# Varying a Minibinder Against RimM

Our target was the PRC barrel domain of ribosome maturation factor RimM from Acidiphilium cryptum.

Target sequence: EDEFYFADLIGLHAVGPDGAALGTIRAVHDFGAGASIELSDGSLLPFTRAVVPEIDLPGGRAVVVRPVEVE

Starting binder: DIKVLLVGNKVLLAMKDKKGNLFFIIVRLNKDSEKLKKLTAKTTYKLFKKGTSFSKLYRKVKKKAKKADPSVDLIIQVYKVDENDLIRN

In silico complex, binder last:
């Protein structure tokens, strides 16, 4: 399974599963217990396989599925 | 245990409840204040550990922050996270 550095994610184009443009990944906040990605619109999402099911570093994009918030 | 990151206008917390469920609690403030981020982190931690419902936690954290600085506003987002689904470096 491929390894990557969180810093390599910065700048990737975030796209929804339907192909909709969601901006870019602006930051990855690693707080030890896991990480959160920040999109260019300022939104923050858990960095999980459910939220980011595909990362294509050569293609410069990642698929992002917005999770359901608690409440 | 608890993991906390204070960065910019944000407080990010990862905490487990008594059942072992992992939650990411993400707080965005309308200003970059270390004092307010620390207060918000402490207040959120205390309320979470007491088993406070998330709706009540939202209200109490906002109230505590407003009392410290009436000009502050914040958005709190809570996500239940499957630990096995975390992507790690």
């Amino acid at each position: 399974e491929d390894e990557f550095y969180f810093a390599d994610l910065i700048g990737l184009h975030a796209v929804g599963p339907d192909g909709a443009a969601l901006g870019t990944i602006r930051a990855v906040h690693d707080f030890g217990a896991g990480a959160s990605i920040e999109l260019s619109d300022g939104s923050l999402l858990p960095f999980t396989r459910a939220v980011v099911p595909e990362i294509d570093l050569p293609g410069g994009r990642a698929v992002v599925v917005r999770p359901v918030e608690v409440e | 245990d608890i993991k906390v990151l204070l960065v910019g206008n944000k407080v990010l917390l990862a905490m487990k409840d008594k059942k072992g469920n992992l939650f990411f609690i993400i707080v965005r403030l309308n200003k970059d204040s270390e004092k307010l981020k620390k207060l918000t982190a402490k207040t959120t931690y205390k309320l979470f550990k007491k088993g406070t419902s998330f709706s009540k936690l939202y209200r109490k954290v906002k109230k505590k922050a407003k009392k410290a600085d009436p000009s502050v506003d914040l958005i709190i987002q809570v996500y239940k996270v499957d630990e096995n689904d975390l992507i790690r470096n």

All the structures and binding outcomes here were estimated by computation, and none was measured.

## Round 1

We began with asparagine in place of the binder's Phe54 and methionine in place of Ile87. For binding, these presumably left it on par with the starting design, which remained the incumbent. In helix 2, the smaller Asn54 lost target Val70 but kept Glu71, while Met87 preserved isoleucine's contacts in the binder's tail loop.

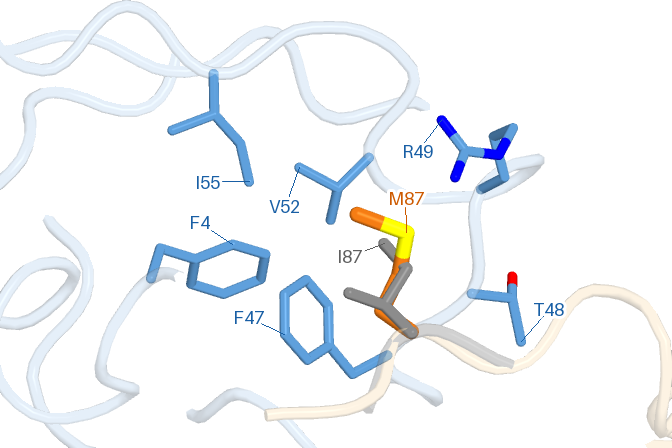
Methionine (orange) in place of Ile87 (gray), with target Phe4, Phe47 and Arg49 (blue). In every panel, a dashed line is a polar contact in that particular model; some don't hold up in repeat predictions, and the text doesn't count them.

## Round 2

Next came arginine in place of Tyr79, glutamate in place of Leu86 and histidine in place of Arg88. Affinity was estimated to be far below the incumbent's. Tyr79, on strand 4, had rested against target Pro46 and Pro67, but this variant could not be placed reliably, so we had no new contacts to interpret.

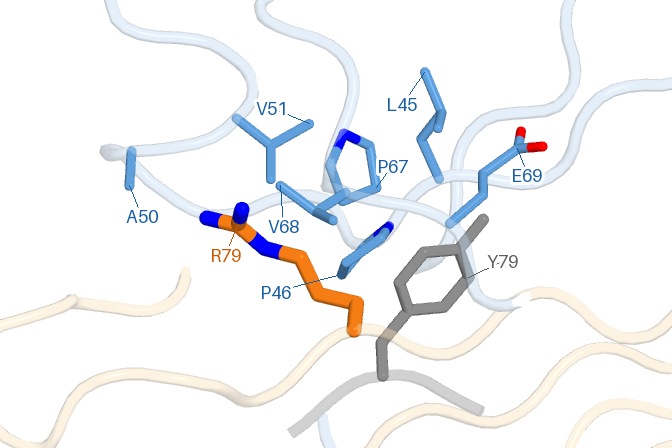
Arginine in place of Tyr79, with target Pro46, Pro67 and Glu69.

## Round 3

With valine in place of Phe24, the binder was predicted to stick worse than the incumbent. From strand 3, phenylalanine had reached target Phe31, Gly34 and Pro46, whereas valine made no lasting contact. Both are hydrophobic, so this position apparently needed size too.

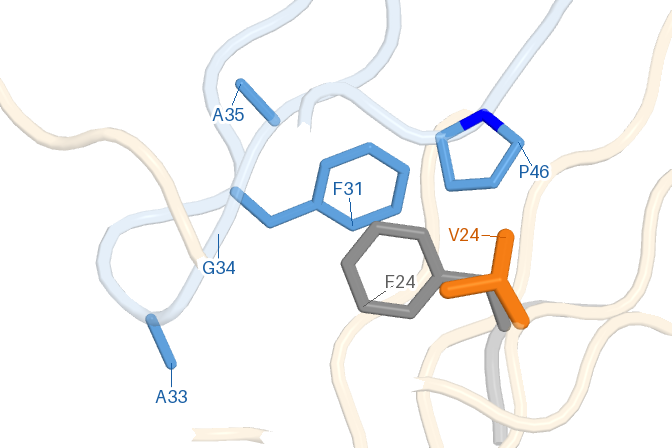
Valine in place of Phe24, with target Phe31, Gly34 and Pro46.

## Round 4

Glutamine in place of Lys10, lysine in place of Val78 and tryptophan in place of Asp85 presumably made binding far inferior to the incumbent's. Strand 2 lost its salt bridge to target Glu38, and position 78 on strand 4 lost its backbone pairing with target Val70. The tail's bulky Trp85 found new contacts, but the binder shifted.

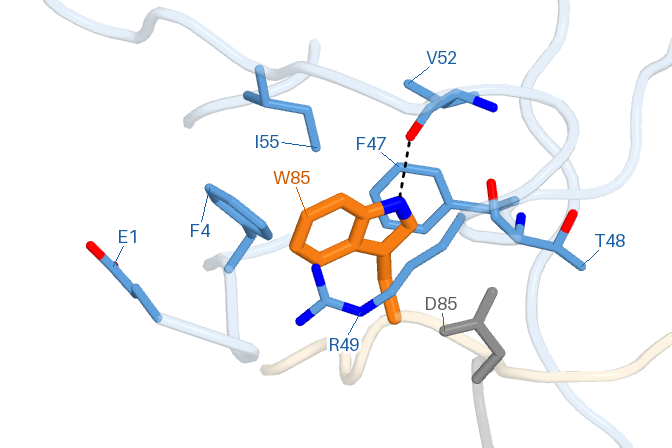
Tryptophan in place of Asp85, with target Phe4, Phe47 and Arg49, the old binder overlaid on the new pose.

## Round 5

With serine in place of Ile26, arginine in place of Leu86 and tryptophan in place of Asn89, estimated affinity fell far below the incumbent's. Ser26 on strand 3 still met target Leu44, though with a small polar side chain. The tail gained contacts but lost hydrogen bonds from positions 86 and 89 to target Arg49 and Phe6. Any of these changes might have mattered.

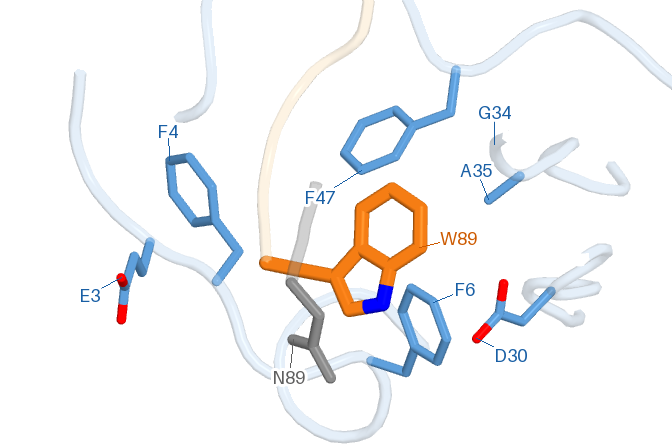
Tryptophan in place of Asn89, with target Phe6, Asp30 and Phe47.

## Round 6

The binder bearing valine in place of Ile87 was expected to stick about as well as the incumbent, which stayed. The shorter side chain lost target Phe4, yet the backbone bond to Phe47 and packing along Phe47 to Arg49 survived, and apparently sufficed.

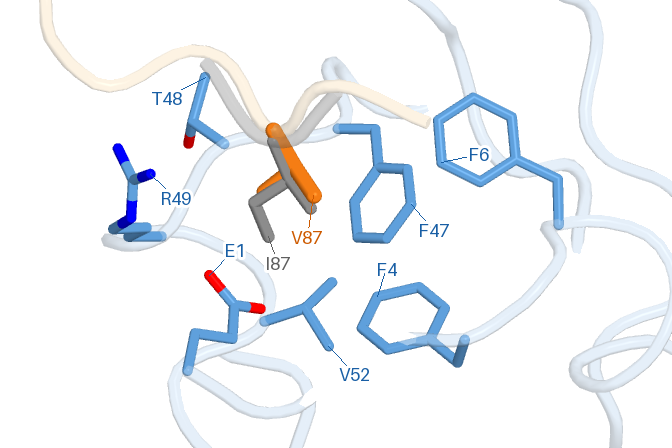
Valine in place of Ile87, with target Phe4, Phe47 and Arg49.

## Round 7

Tyrosine in place of Leu13, tryptophan in place of Phe54 and valine in place of Ile87 left modelled binding level with the incumbent's, so none was kept. Position 13, on strand 2, only grazed target Phe31 either way. Trp54 held target Val70 but lost Glu71, and Val87 this time retained all of isoleucine's contacts.

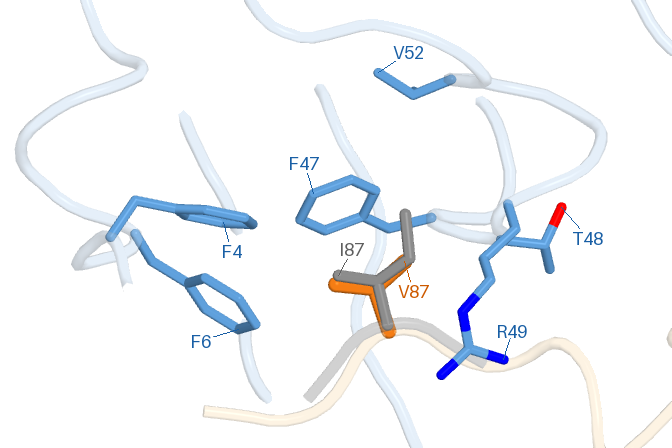
Valine in place of Ile87, with target Phe4, Phe47 and Thr48.

## Round 8

With histidine in place of Arg28, on strand 3, estimated affinity was close to the incumbent's, and arginine stayed. Histidine lost the hydrogen bond to target Gly42's backbone but still leaned on Leu44, suggesting that the bond was dispensable.

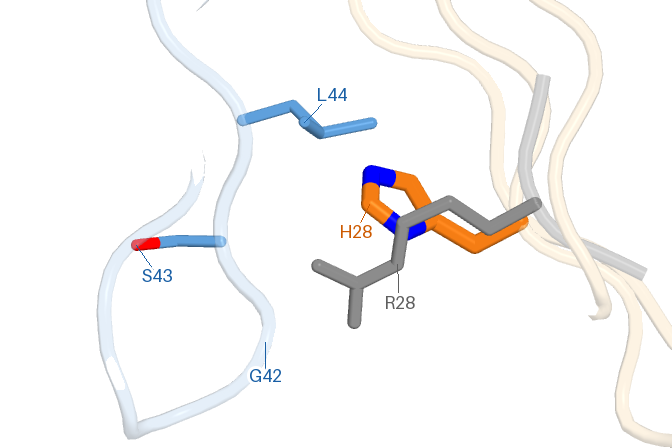
Histidine in place of Arg28, with target Gly42 and Leu44.

## Round 9

The binder bearing histidine in place of Lys3, asparagine in place of Gln77 and isoleucine in place of Leu86 was predicted to stick better, and became the incumbent. On strand 1, His3 added target Phe31 and Gly32 to lysine's contact with Ala33. Asn77, a shorter amide on strand 4, kept the hydrogen bond to target Glu69, while Ile86 only brushed the surface. We could not credit any single mutation.

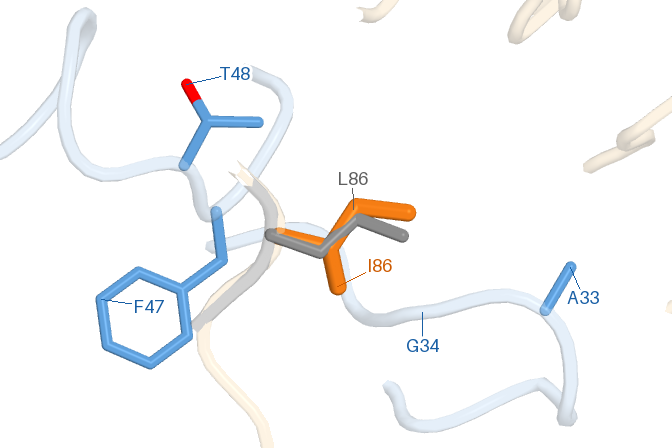
Isoleucine in place of Leu86, with target Ala33, Gly34 and Phe47.

## Round 10

Lysine in place of Tyr58 presumably made binding superior to the incumbent's, and was carried forward. By then, this helix 2 tyrosine had no stable target contact. Lysine formed a salt bridge with target Glu69, which also gained a hydrogen bond from binder Val78's backbone. Pairing opposite charges plausibly explained the gain.

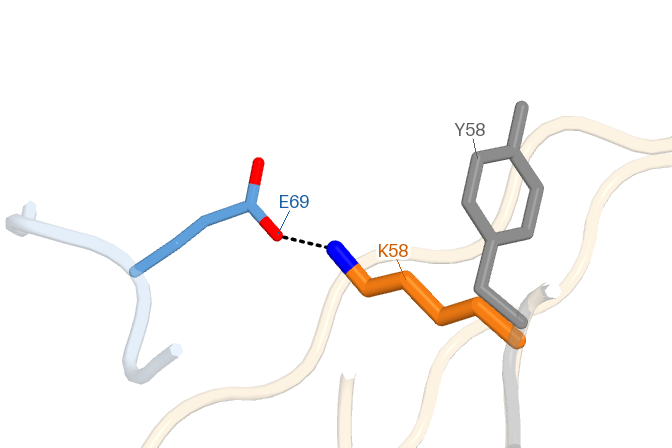
Lysine in place of Tyr58, with target Glu69.

## Round 11

Then came tyrosine in place of His3, tyrosine in place of Phe23 and phenylalanine in place of Tyr79. Estimated affinity was close to the incumbent's, so nothing was retained. Adding or removing a hydroxyl left strand 3's position 23 against target Val70, and position 79 against target Pro46, Pro67 and Glu69. Tyr3 reached target Phe31, but binder Val78 lost its bond to target Glu69.

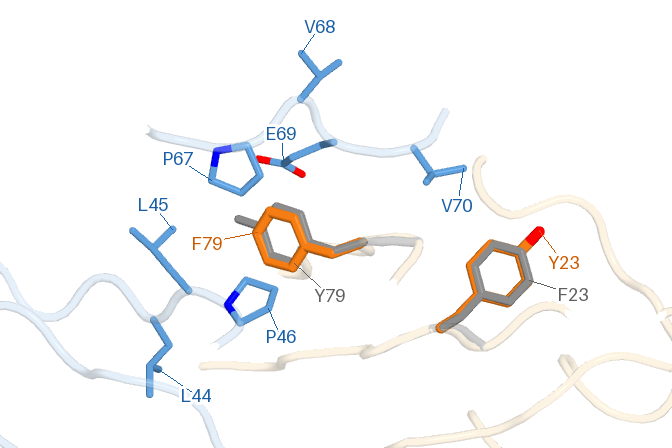
Phenylalanine in place of Tyr79 and tyrosine in place of Phe23, with target Pro46, Pro67 and Val70.

## Round 12

With alanine in place of Val7, histidine in place of Leu13 and glutamate in place of Val81, the binder was predicted to stick far worse than the incumbent. The two strand positions hardly touched the target, before or after. In the tail, Glu81 put a charge against nonpolar target Pro46, and binder Asp85 lost contacts along target Thr48 to Ala50. That mismatch was a suspect, though never tested alone.

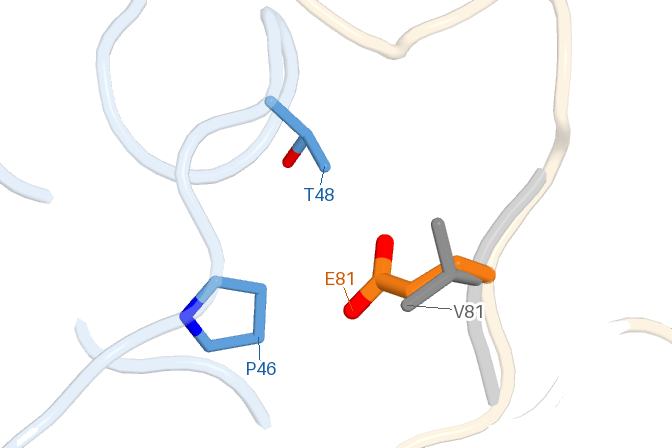
Glutamate in place of Val81, with target Pro46 and Thr48.

## Round 13

Threonine in place of Arg28 presumably made binding inferior to the incumbent's. It lost both target Gly42 and Leu44, and binder Lys10's salt bridge disappeared too. Remember that histidine here had kept Leu44 and was tolerated, so threonine was probably too short.

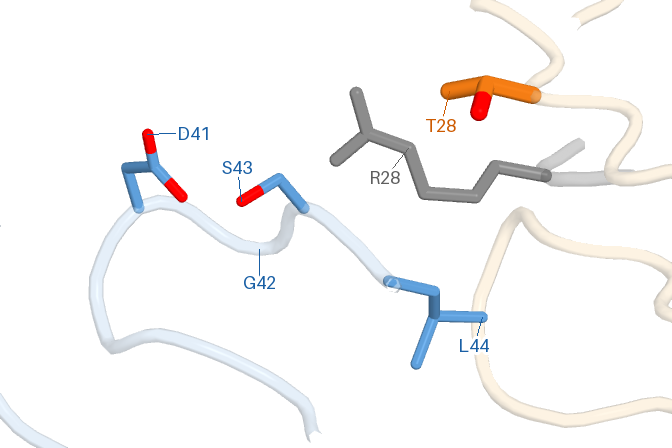
Threonine in place of Arg28, with target Gly42 and Leu44.

## Round 14

With leucine in place of Ile26 and phenylalanine in place of Tyr79, estimated affinity exceeded the incumbent's, and both mutations were kept. The differently branched Leu26 reached target Leu45 as well as Leu44, Phe79 preserved tyrosine's contacts, and binder Ile86 gained a backbone bond to target Arg49. Closer hydrophobic packing may have helped, though neither mutation was tested alone.

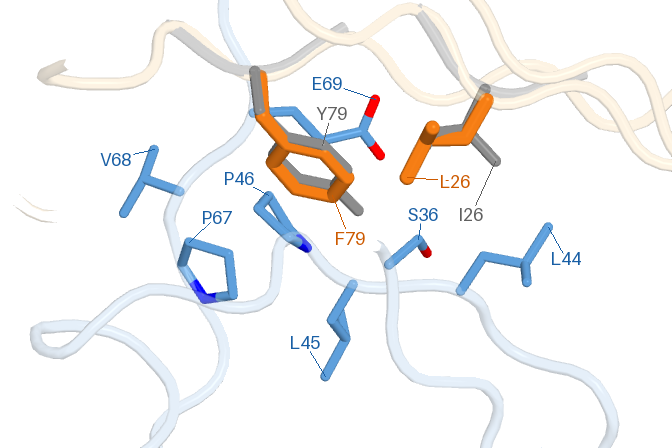
Phenylalanine in place of Tyr79 and leucine in place of Ile26, with target Leu44, Leu45 and Pro46.

## Round 15

The binder bearing histidine in place of Asp85 and serine in place of Ile87 was expected to stick worse than the incumbent. Both tail residues kept their backbone pairing. However, His85 lost the packing on target Thr48 and Arg49 and the bond to Ala50, while small, polar Ser87 lost target Phe4.

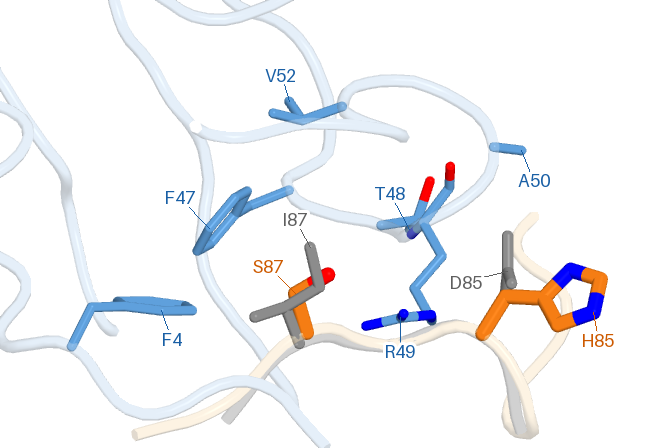
Serine in place of Ile87 and histidine in place of Asp85, with target Phe4, Arg49 and Ala50.

## Round 16

Tyrosine in place of Leu12, glutamate in place of Asp85 and alanine in place of Ile87 presumably made binding inferior to the incumbent's. Tyr12, on strand 2, added a hydrogen bond to target His29. But Glu85, despite sharing aspartate's charge, kept only its backbone pairing, and Ala87 lost target Phe4 and Arg49. The tail's losses seemingly outweighed that gain.

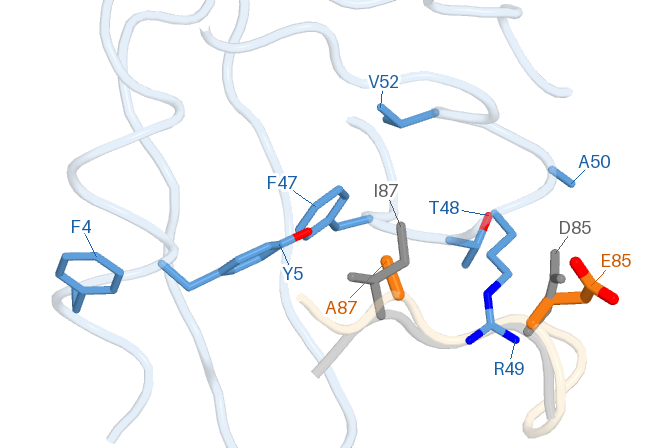
Alanine in place of Ile87 and glutamate in place of Asp85, with target Phe4, Arg49 and Ala50.

## What the predictions favored

The best design came from round 14, with predicted binding far better than the start's. It carried His3, Leu26, Lys58, Asn77, Phe79 and Ile86.

Final binder: DIHVLLVGNKVLLAMKDKKGNLFFILVRLNKDSEKLKKLTAKTTYKLFKKGTSFSKLKRKVKKKAKKADPSVDLIINVFKVDENDIIRN

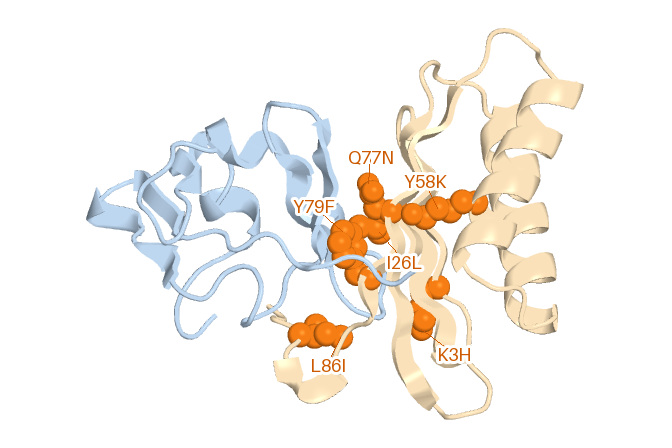
The final complex, with the target pale blue, the binder pale orange and side chains changed from the start as orange spheres.

So what did this target want? The predictions favored a hydrophobic binder sheet: Leu12 and a large ring at 24 against target Phe31, leucine at 26 against target Leu44 and Leu45, and an aromatic at 79 with nonpolar Val81 against target Pro46. Around it, they favored Lys10 and Lys58 opposite target Glu38 and Glu69, and enough reach at binder position 28 to meet target Gly42 or Leu44.

They also favored backbone pairing from binder positions 78, 85 and 87 to target Val70, Arg49 and Phe47, with valine at 78, aspartate at 85, and isoleucine, valine or methionine at 87.

The clearest things to avoid were valine at 24 and threonine at 28. Less certainly, because those mutations came in groups, the predictions disfavored charges at 78, 79 or 81, and replacing Asp85 while shrinking position 87 to serine or alanine.